The binder, a nanobody, covers a largely helical surface of a DUF721 domain-containing protein from Gammaproteobacteria, where an exposed phenylalanine sits among charged side chains. All structures here, and every gain, loss or neutral result, are computed rather than measured.

Target sequence: MSNNKPKSLSELLSSPKSQIGQLAARARAKVALTDHIRKGLAPDLAAELINCTLQDDGTLVIRASSPEWATRLRFDSERLLELGRQRHPGATQVKVKVAHPGY

Starting nanobody: QVQLVESGGGLVQTGDSLRLSCAASGRTFSNYIVGWFRQAPGKERELVAAINRSGSLTYYADFAKGRFTISRDNAKNMLYLRMSSLKPEDTAVYYCAALDGRRYSIFTGRPDYWGQGTQVTVSS

Folding the sequences together gives this model.
Amino acid sequence: MSNNKPKSLSELLSSPKSQIGQLAARARAKVALTDHIRKGLAPDLAAELINCTLQDDGTLVIRASSPEWATRLRFDSERLLELGRQRHPGATQVKVKVAHPGY
Amino acid sequence: QVQLVESGGGLVQTGDSLRLSCAASGRTFSNYIVGWFRQAPGKERELVAAINRSGSLTYYADFAKGRFTISRDNAKNMLYLRMSSLKPEDTAVYYCAALDGRRYSIFTGRPDYWGQGTQVTVSS
Repeated sequence: MSNNKPKSLSELLSSPKSQIGQLAARARAKVALTDHIRKGLAPDLAAELINCTLQDDGTLVIRASSPEWATRLRFDSERLLELGRQRHPGATQVKVKVAHPGY
Repeated sequence: QVQLVESGGGLVQTGDSLRLSCAASGRTFSNYIVGWFRQAPGKERELVAAINRSGSLTYYADFAKGRFTISRDNAKNMLYLRMSSLKPEDTAVYYCAALDGRRYSIFTGRPDYWGQGTQVTVSS
């Protein structure tokens, strides 16, 4: 048999369904993480938490609606990390930022 | 459950300093956000200062900034409030308070546990 297989390994790895599936999974994970963390916070803090992502280095990034709410969320960083670790035990630290237009 | 007992209140003169202590007993003190509230006669209870679980971040009401210092010692299960430059308007019952932050933030004024309070009276 030649090295030429039905649907090469390169073809399978670059399949649009595989890349689209990966993108969809990342979007679902971001929504699920954000929802999980919001549910564990006091309602006033949760309302001003825009989204959460986990970076590859283990940093949980929390995006707040304003500088004032970023300050208040930082006060609860220990709780935020605890909540993030419930879904992602590898989370090591929290950084709180203000959400920018388009995020 | 957590039990909180304040001490260190008393009668002092304008300009004096006073240190309040709060001894916590029961489950792990370090799991709680803690703070001091005060209530003058006929007034609502108000937040004076708060400190996060590790002690790395503090908050002060405007009237307390520059005059009061909150601190905690998790090894001893103690919360402190050092008050300086005391004024007659600081006259109140001072309460130690704790919450885990799941239902309310300390900024909304709804702690889960309260001490019985210690009276501070500042004479002119």

Numbering is sequential along each chain, not by an antibody scheme. At the start, the binder's Ile33 (CDR1), Ala50, Asn52, Leu57 and Tyr59 (CDR2) and Phe107 (CDR3) surround the target's Phe75. Binder residues Arg53 and Ser54 hydrogen-bond to the target's Glu78. Each variant is compared with the template, the best design up to that point.

## Y104P with I106M

In the binder's CDR3, Tyr104 only grazes the target's Ala42, and Ile106 only grazes Phe75. Engineered into the template, Y104P and I106M together are predicted to loosen binding. The variant has no reliable pose. Proline may distort the loop, but the substitutions are not separated, so neither can take the blame.

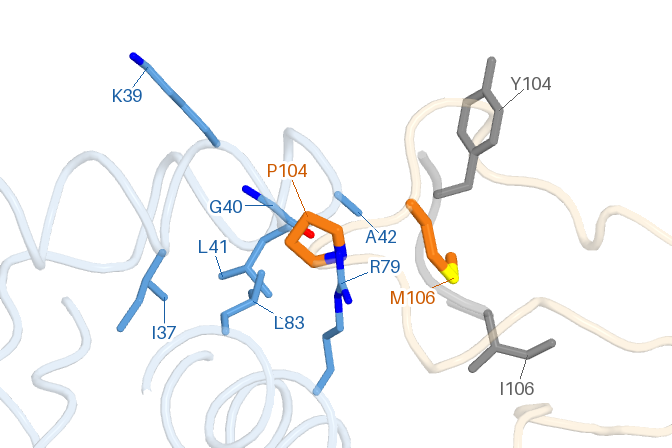
Y104P and I106M laid onto the template's pose near target Ala42 and Arg79, with old side chains gray, new ones orange and target residues blue. Each close-up shows one of several predicted models, with close polar atoms joined by dashes; the description keeps to bonds found in a majority of the models.

## R102Y

The binder's Arg102, in CDR3, lies against the target's Arg79. If you make R102Y, predicted binding stays put. Tyrosine keeps that contact, while binder Arg53 stops packing against Glu78. Either side chain can apparently lie along Arg79, and removing the like charge brings no net gain. The template keeps Arg102.

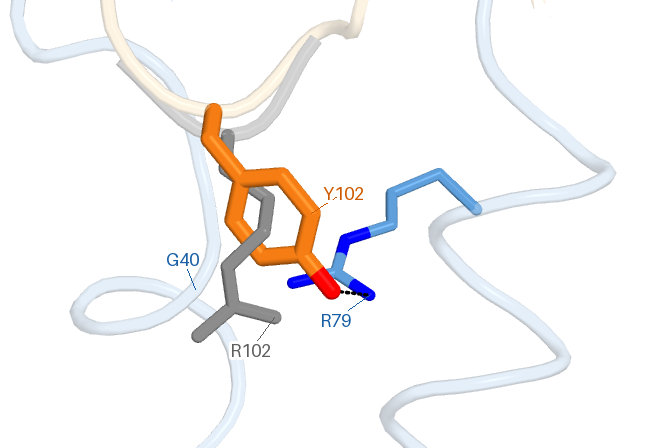
R102Y with target Gly40 and Arg79.

## L57V

Leu57 in CDR2 rests on the target's Arg74 and Phe75. The L57V variant probably binds better, going by the prediction. Valine keeps only Phe75; elsewhere, binder Ile106 settles onto that ring and Arg53 loses its packing on Glu78. The shorter side chain may let the loops seat differently around Phe75. L57V enters the template.

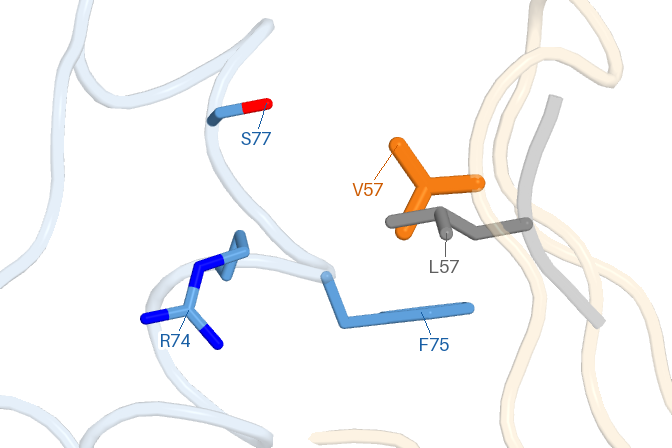
L57V with target Arg74, Phe75 and Ser77.

## S105A with T108L

Next come two CDR3 substitutions. In the current template, Ser105 hydrogen-bonds to the target's Asp44 and touches Leu45, while Thr108 rests against Asp44. The predicted call on S105A with T108L is reduced binding. No dependable pose emerges. Removing both hydroxyls beside a carboxylate could be costly, though the individual effects are unknown.

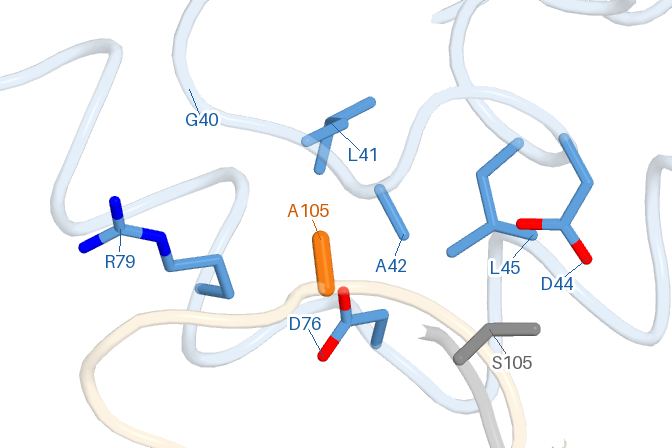
The S105A substitution laid onto the template's pose, near target Asp44 and Leu45.

## S105D

Here Ser105 alone changes, the partner of target Asp44 and Leu45. Built into the template, S105D weakens predicted binding. Its placement on the target is uncertain. In this template, trading a hydrogen-bond donor for a negative charge near Asp44 plausibly causes repulsion.

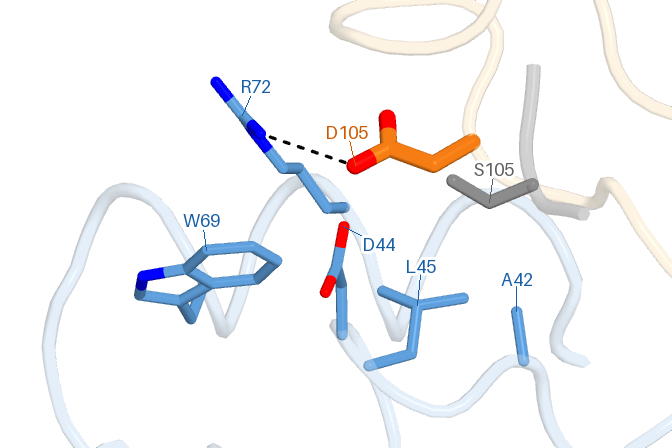
S105D with target Asp44, Leu45 and Arg72.

## Y59L

Tyr59 in CDR2 leans on the target's Phe75. If you make Y59L, binding is expected to go down. The modelled complex is too uncertain to give new contacts. Leucine is hydrophobic, but it may lack the reach or flat face of a ring.

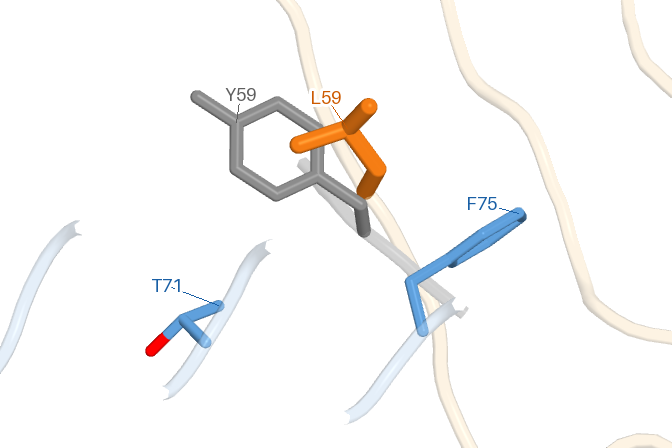
Y59L with target Thr71 and Phe75.

## N52I

Asn52, also in CDR2, is another neighbor of the target's Phe75. The N52I variant is predicted to bind far worse. It finds no convincing pose. A greasy side chain might seem suited to phenylalanine, but branched isoleucine may crowd the site or remove amide hydrogen bonds that shape the loop.

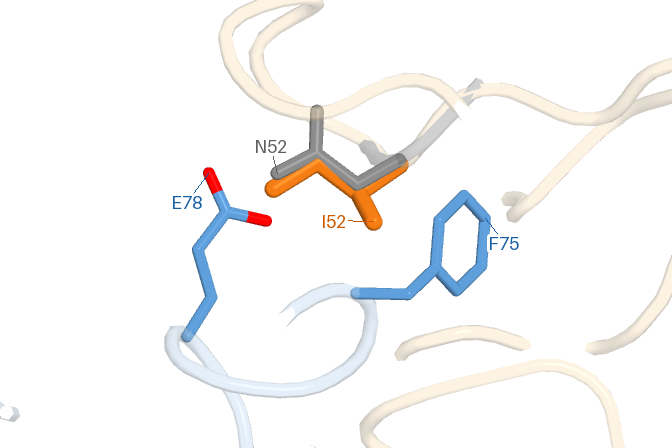
N52I laid onto the template's pose, with target Phe75 and Glu78.

## F107Q

The binder's Phe107 in CDR3 contacts the target's Arg72 and Phe75. For F107Q, the computed call is sharply reduced binding. No pose can be trusted. A phenyl ring can meet both an arginine and another ring with a broad surface, which flexible, polar glutamine probably cannot replace.

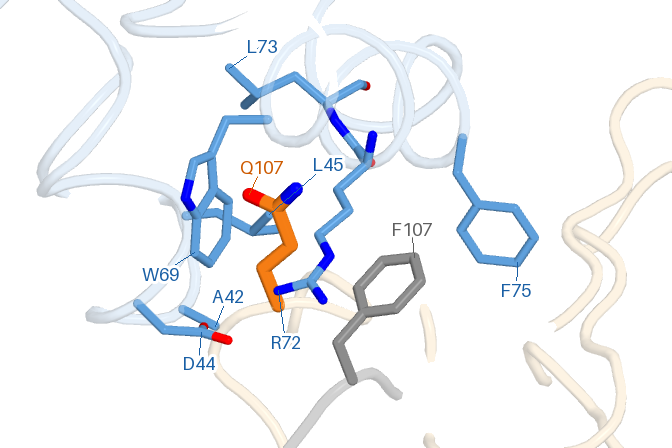
F107Q laid onto the template's pose, near target Trp69, Arg72 and Phe75.

## I106R

Since L57V, the binder's Ile106 has been nestled against the target's Phe75. Introduced into the template, I106R greatly loosens predicted binding. The complex has no settled arrangement. A long, charged side chain likely fits poorly in the nonpolar cluster around the ring.

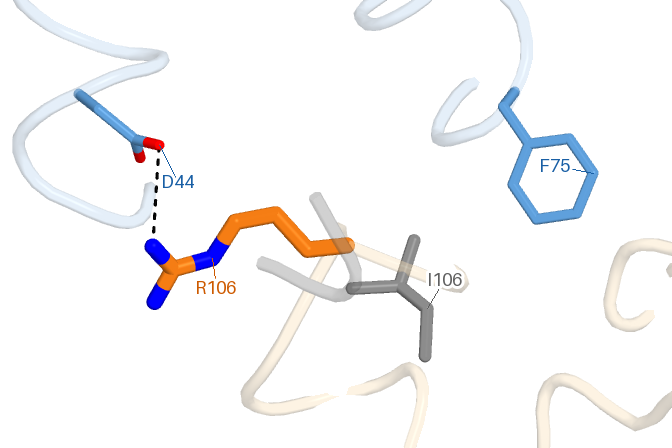
I106R with target Asp44 and Phe75.

## N52D

This substitution returns to Asn52, beside the target's Phe75. If you make N52D, predicted binding falls steeply. Again there is no reliable pose. Aspartate is nearly the same size, so its charge, near Phe75 and acidic Glu78, or the lost amide donor is the likely problem. Together with N52I, this suggests a need for a small, neutral, polar side chain.

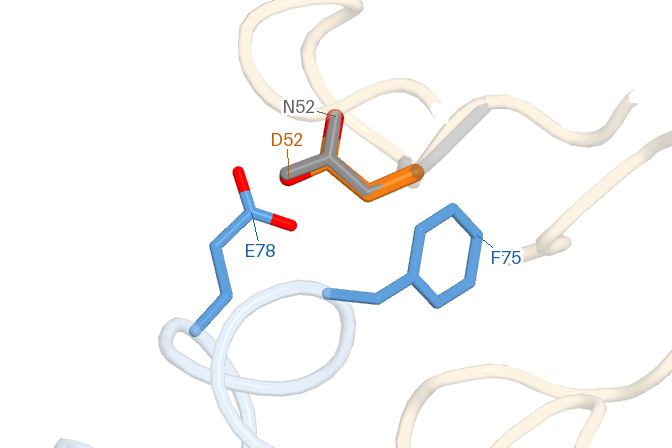
N52D laid onto the template's pose, with target Phe75 and Glu78.

## Y59D

The binder's Tyr59, against the target's Phe75, now becomes an acid. The Y59D variant probably binds worse, according to the computation. Its contacts cannot be read with confidence. Aspartate and leucine both remove the ring and both lose ground, which points to ring shape or size more than charge.

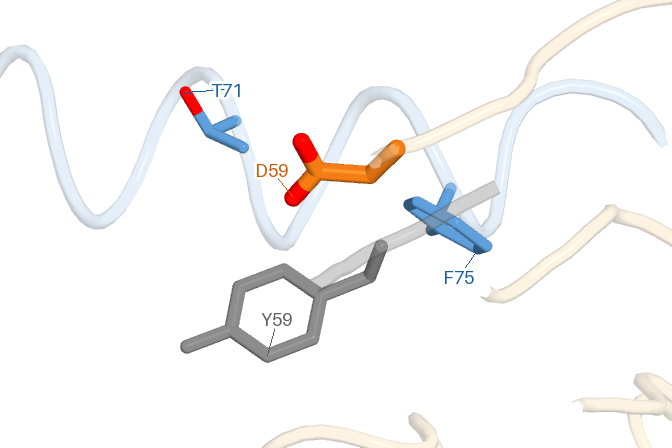
Y59D with target Thr71 and Phe75.

## F107D

An acid also replaces Phe107, the binder's contact with target Arg72 and Phe75. The predicted call on F107D is reduced binding, with no dependable pose. Aspartate could in principle pair with Arg72, but any such attraction does not seem to make up for the ring.

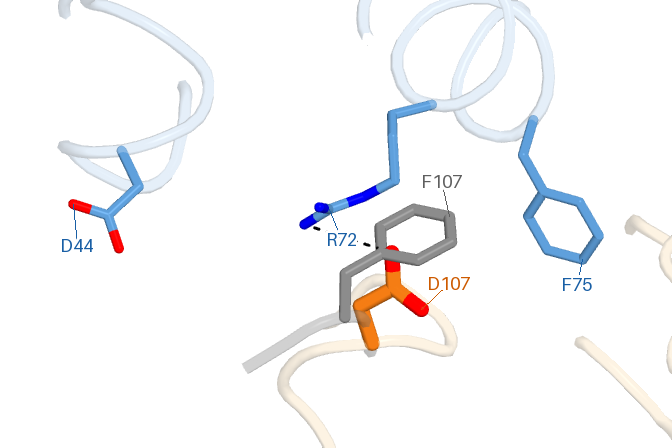
F107D with target Asp44, Arg72 and Phe75.

## V57M

Val57 in CDR2 touches only the target's Phe75. Engineered into the template, V57M tightens predicted binding. Methionine keeps Phe75 and reaches Arg74. Leucine touched both too, yet fared worse than valine, so reach alone is not the explanation; an unbranched, flexible chain may simply fit more comfortably. Met57 is carried forward.

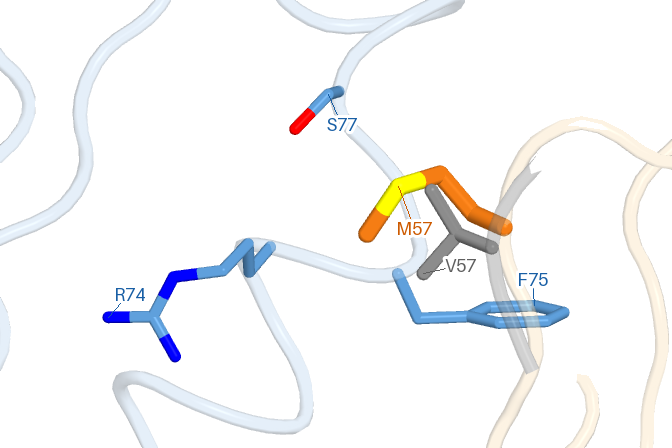
V57M with target Arg74, Phe75 and Ser77.

## S105D with T108S

In CDR3, Ser105 still hydrogen-bonds to the target's Asp44 and touches Leu45, and Thr108 still lies against Asp44. If you make S105D and T108S together, predicted binding goes up.

Asp105 keeps Leu45 and forms a salt bridge with the target's Arg72, which Ser108 just brushes. The change spreads: binder Ile33 now contacts Asp76, and Arg53 trades its salt bridge with Glu82 for one with Asp76 and gains a backbone hydrogen bond to Glu78. Binder Tyr59 leaves Thr71.

S105D alone was unfavorable in the Val57 template, so its effect seems to depend on context. Ser108, Met57 or both may let the aspartate turn toward Arg72, but T108S is never tested alone. Both substitutions join the template.

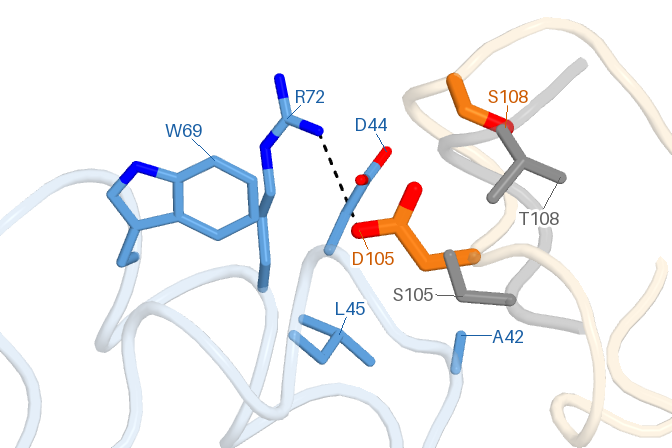
S105D and T108S with target Asp44, Leu45 and Arg72.

## I33K

Ile33 in CDR1 sits against the target's Phe75 and Asp76. The I33K variant is predicted to bind much worse. Lysine still touches Phe75 and forms a salt bridge with Asp76, but binder Arg53 loses its own bridge to that aspartate, along with its close approach to the like-charged Arg79. The lysine seems merely to take over an existing partner while putting a charge in the nonpolar cluster.

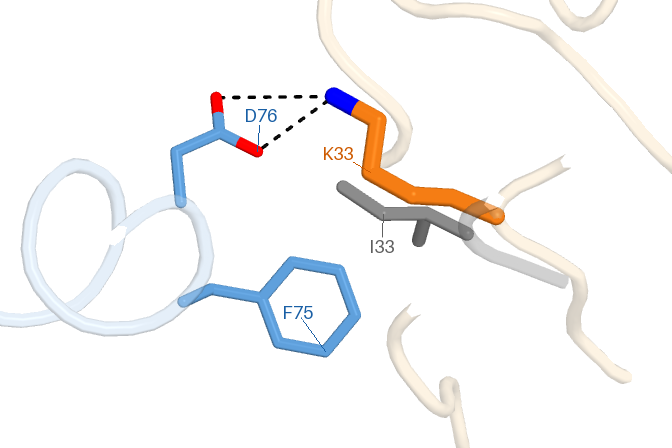
I33K with target Phe75 and Asp76.

## P111A

Pro111 in CDR3 makes no steady contact with the target. The computed call on P111A is enhanced binding. Alanine makes no steady contact either, and binder Tyr59 eases off Phe75. The contacts do not explain the gain, though releasing proline's backbone constraint might help the loop settle. The template takes Ala111.

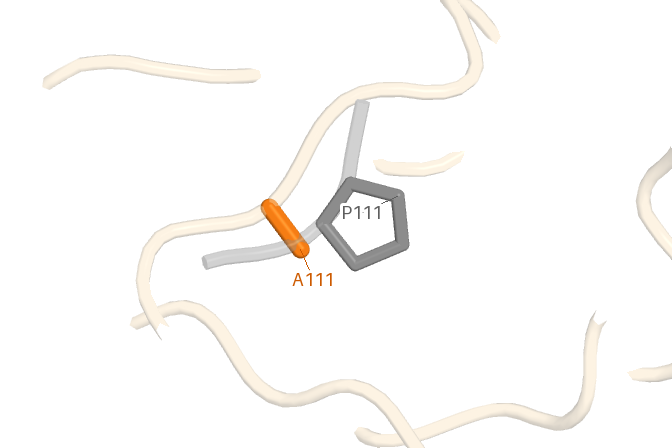
P111A, with no target residue close enough to be drawn.

## Y59F

Tyr59 in CDR2 now only skims the target's Phe75. Placed in the template, Y59F is predicted to preserve binding. Phenylalanine skims the ring in the same way, and binder Arg102 loses its packing on Arg79. The hydroxyl appears dispensable, in keeping with the earlier hint that the ring matters. The template keeps Tyr59.

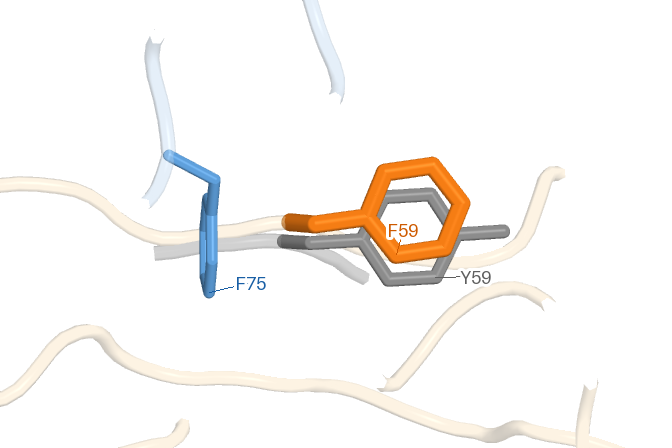
Y59F with target Phe75.

## The resulting design

The best design carries L57M, S105D, T108S and P111A. It is predicted to bind far better than the starting nanobody, and its modelled interface is confident.

Final sequence: QVQLVESGGGLVQTGDSLRLSCAASGRTFSNYIVGWFRQAPGKERELVAAINRSGSMTYYADFAKGRFTISRDNAKNMLYLRMSSLKPEDTAVYYCAALDGRRYDIFSGRADYWGQGTQVTVSS

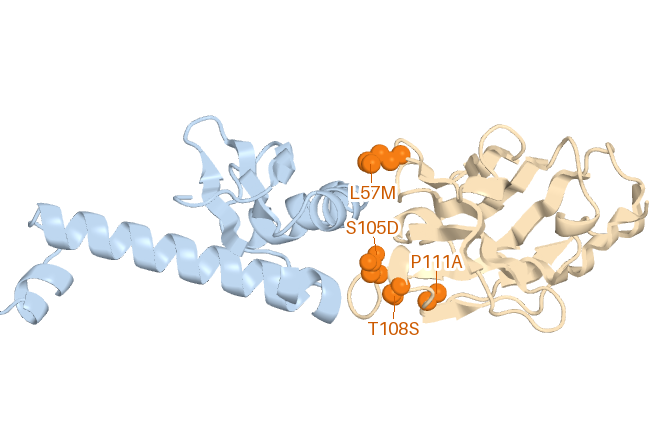
The whole final complex, with the target pale blue, the binder pale orange and side chains that differ from the start as orange spheres.

## What this target wants

Above all, the predictions favor a close, uncharged enclosure for the target's Phe75, built from binder Ile33, Ala50, Asn52, Met57, Ile106 and Phe107. They favor nonpolar side chains at 33 and 106, the neutral amide at 52, flexible methionine at 57 and an aromatic ring at 107. A ring also does best at 59, although its final contact is light.

The charged partners lie around that core. Binder Arg53 pairs with the target's Asp76 and, with Ser54, hydrogen-bonds to Glu78, while the backbone of binder Gly101 bonds to that of Ala42; these binder positions are not varied. Asp105 pairs with the target's Arg72, but is favored only in the company of Ser108 and Met57. Position 102 accepts arginine or tyrosine, and alanine is preferred to proline at 111.

The predictions argue against charges at 33, 52, 59, 106 and 107, isoleucine at 52, and removing the rings at 59 or 107. They also caution against a new salt bridge that only displaces an existing one.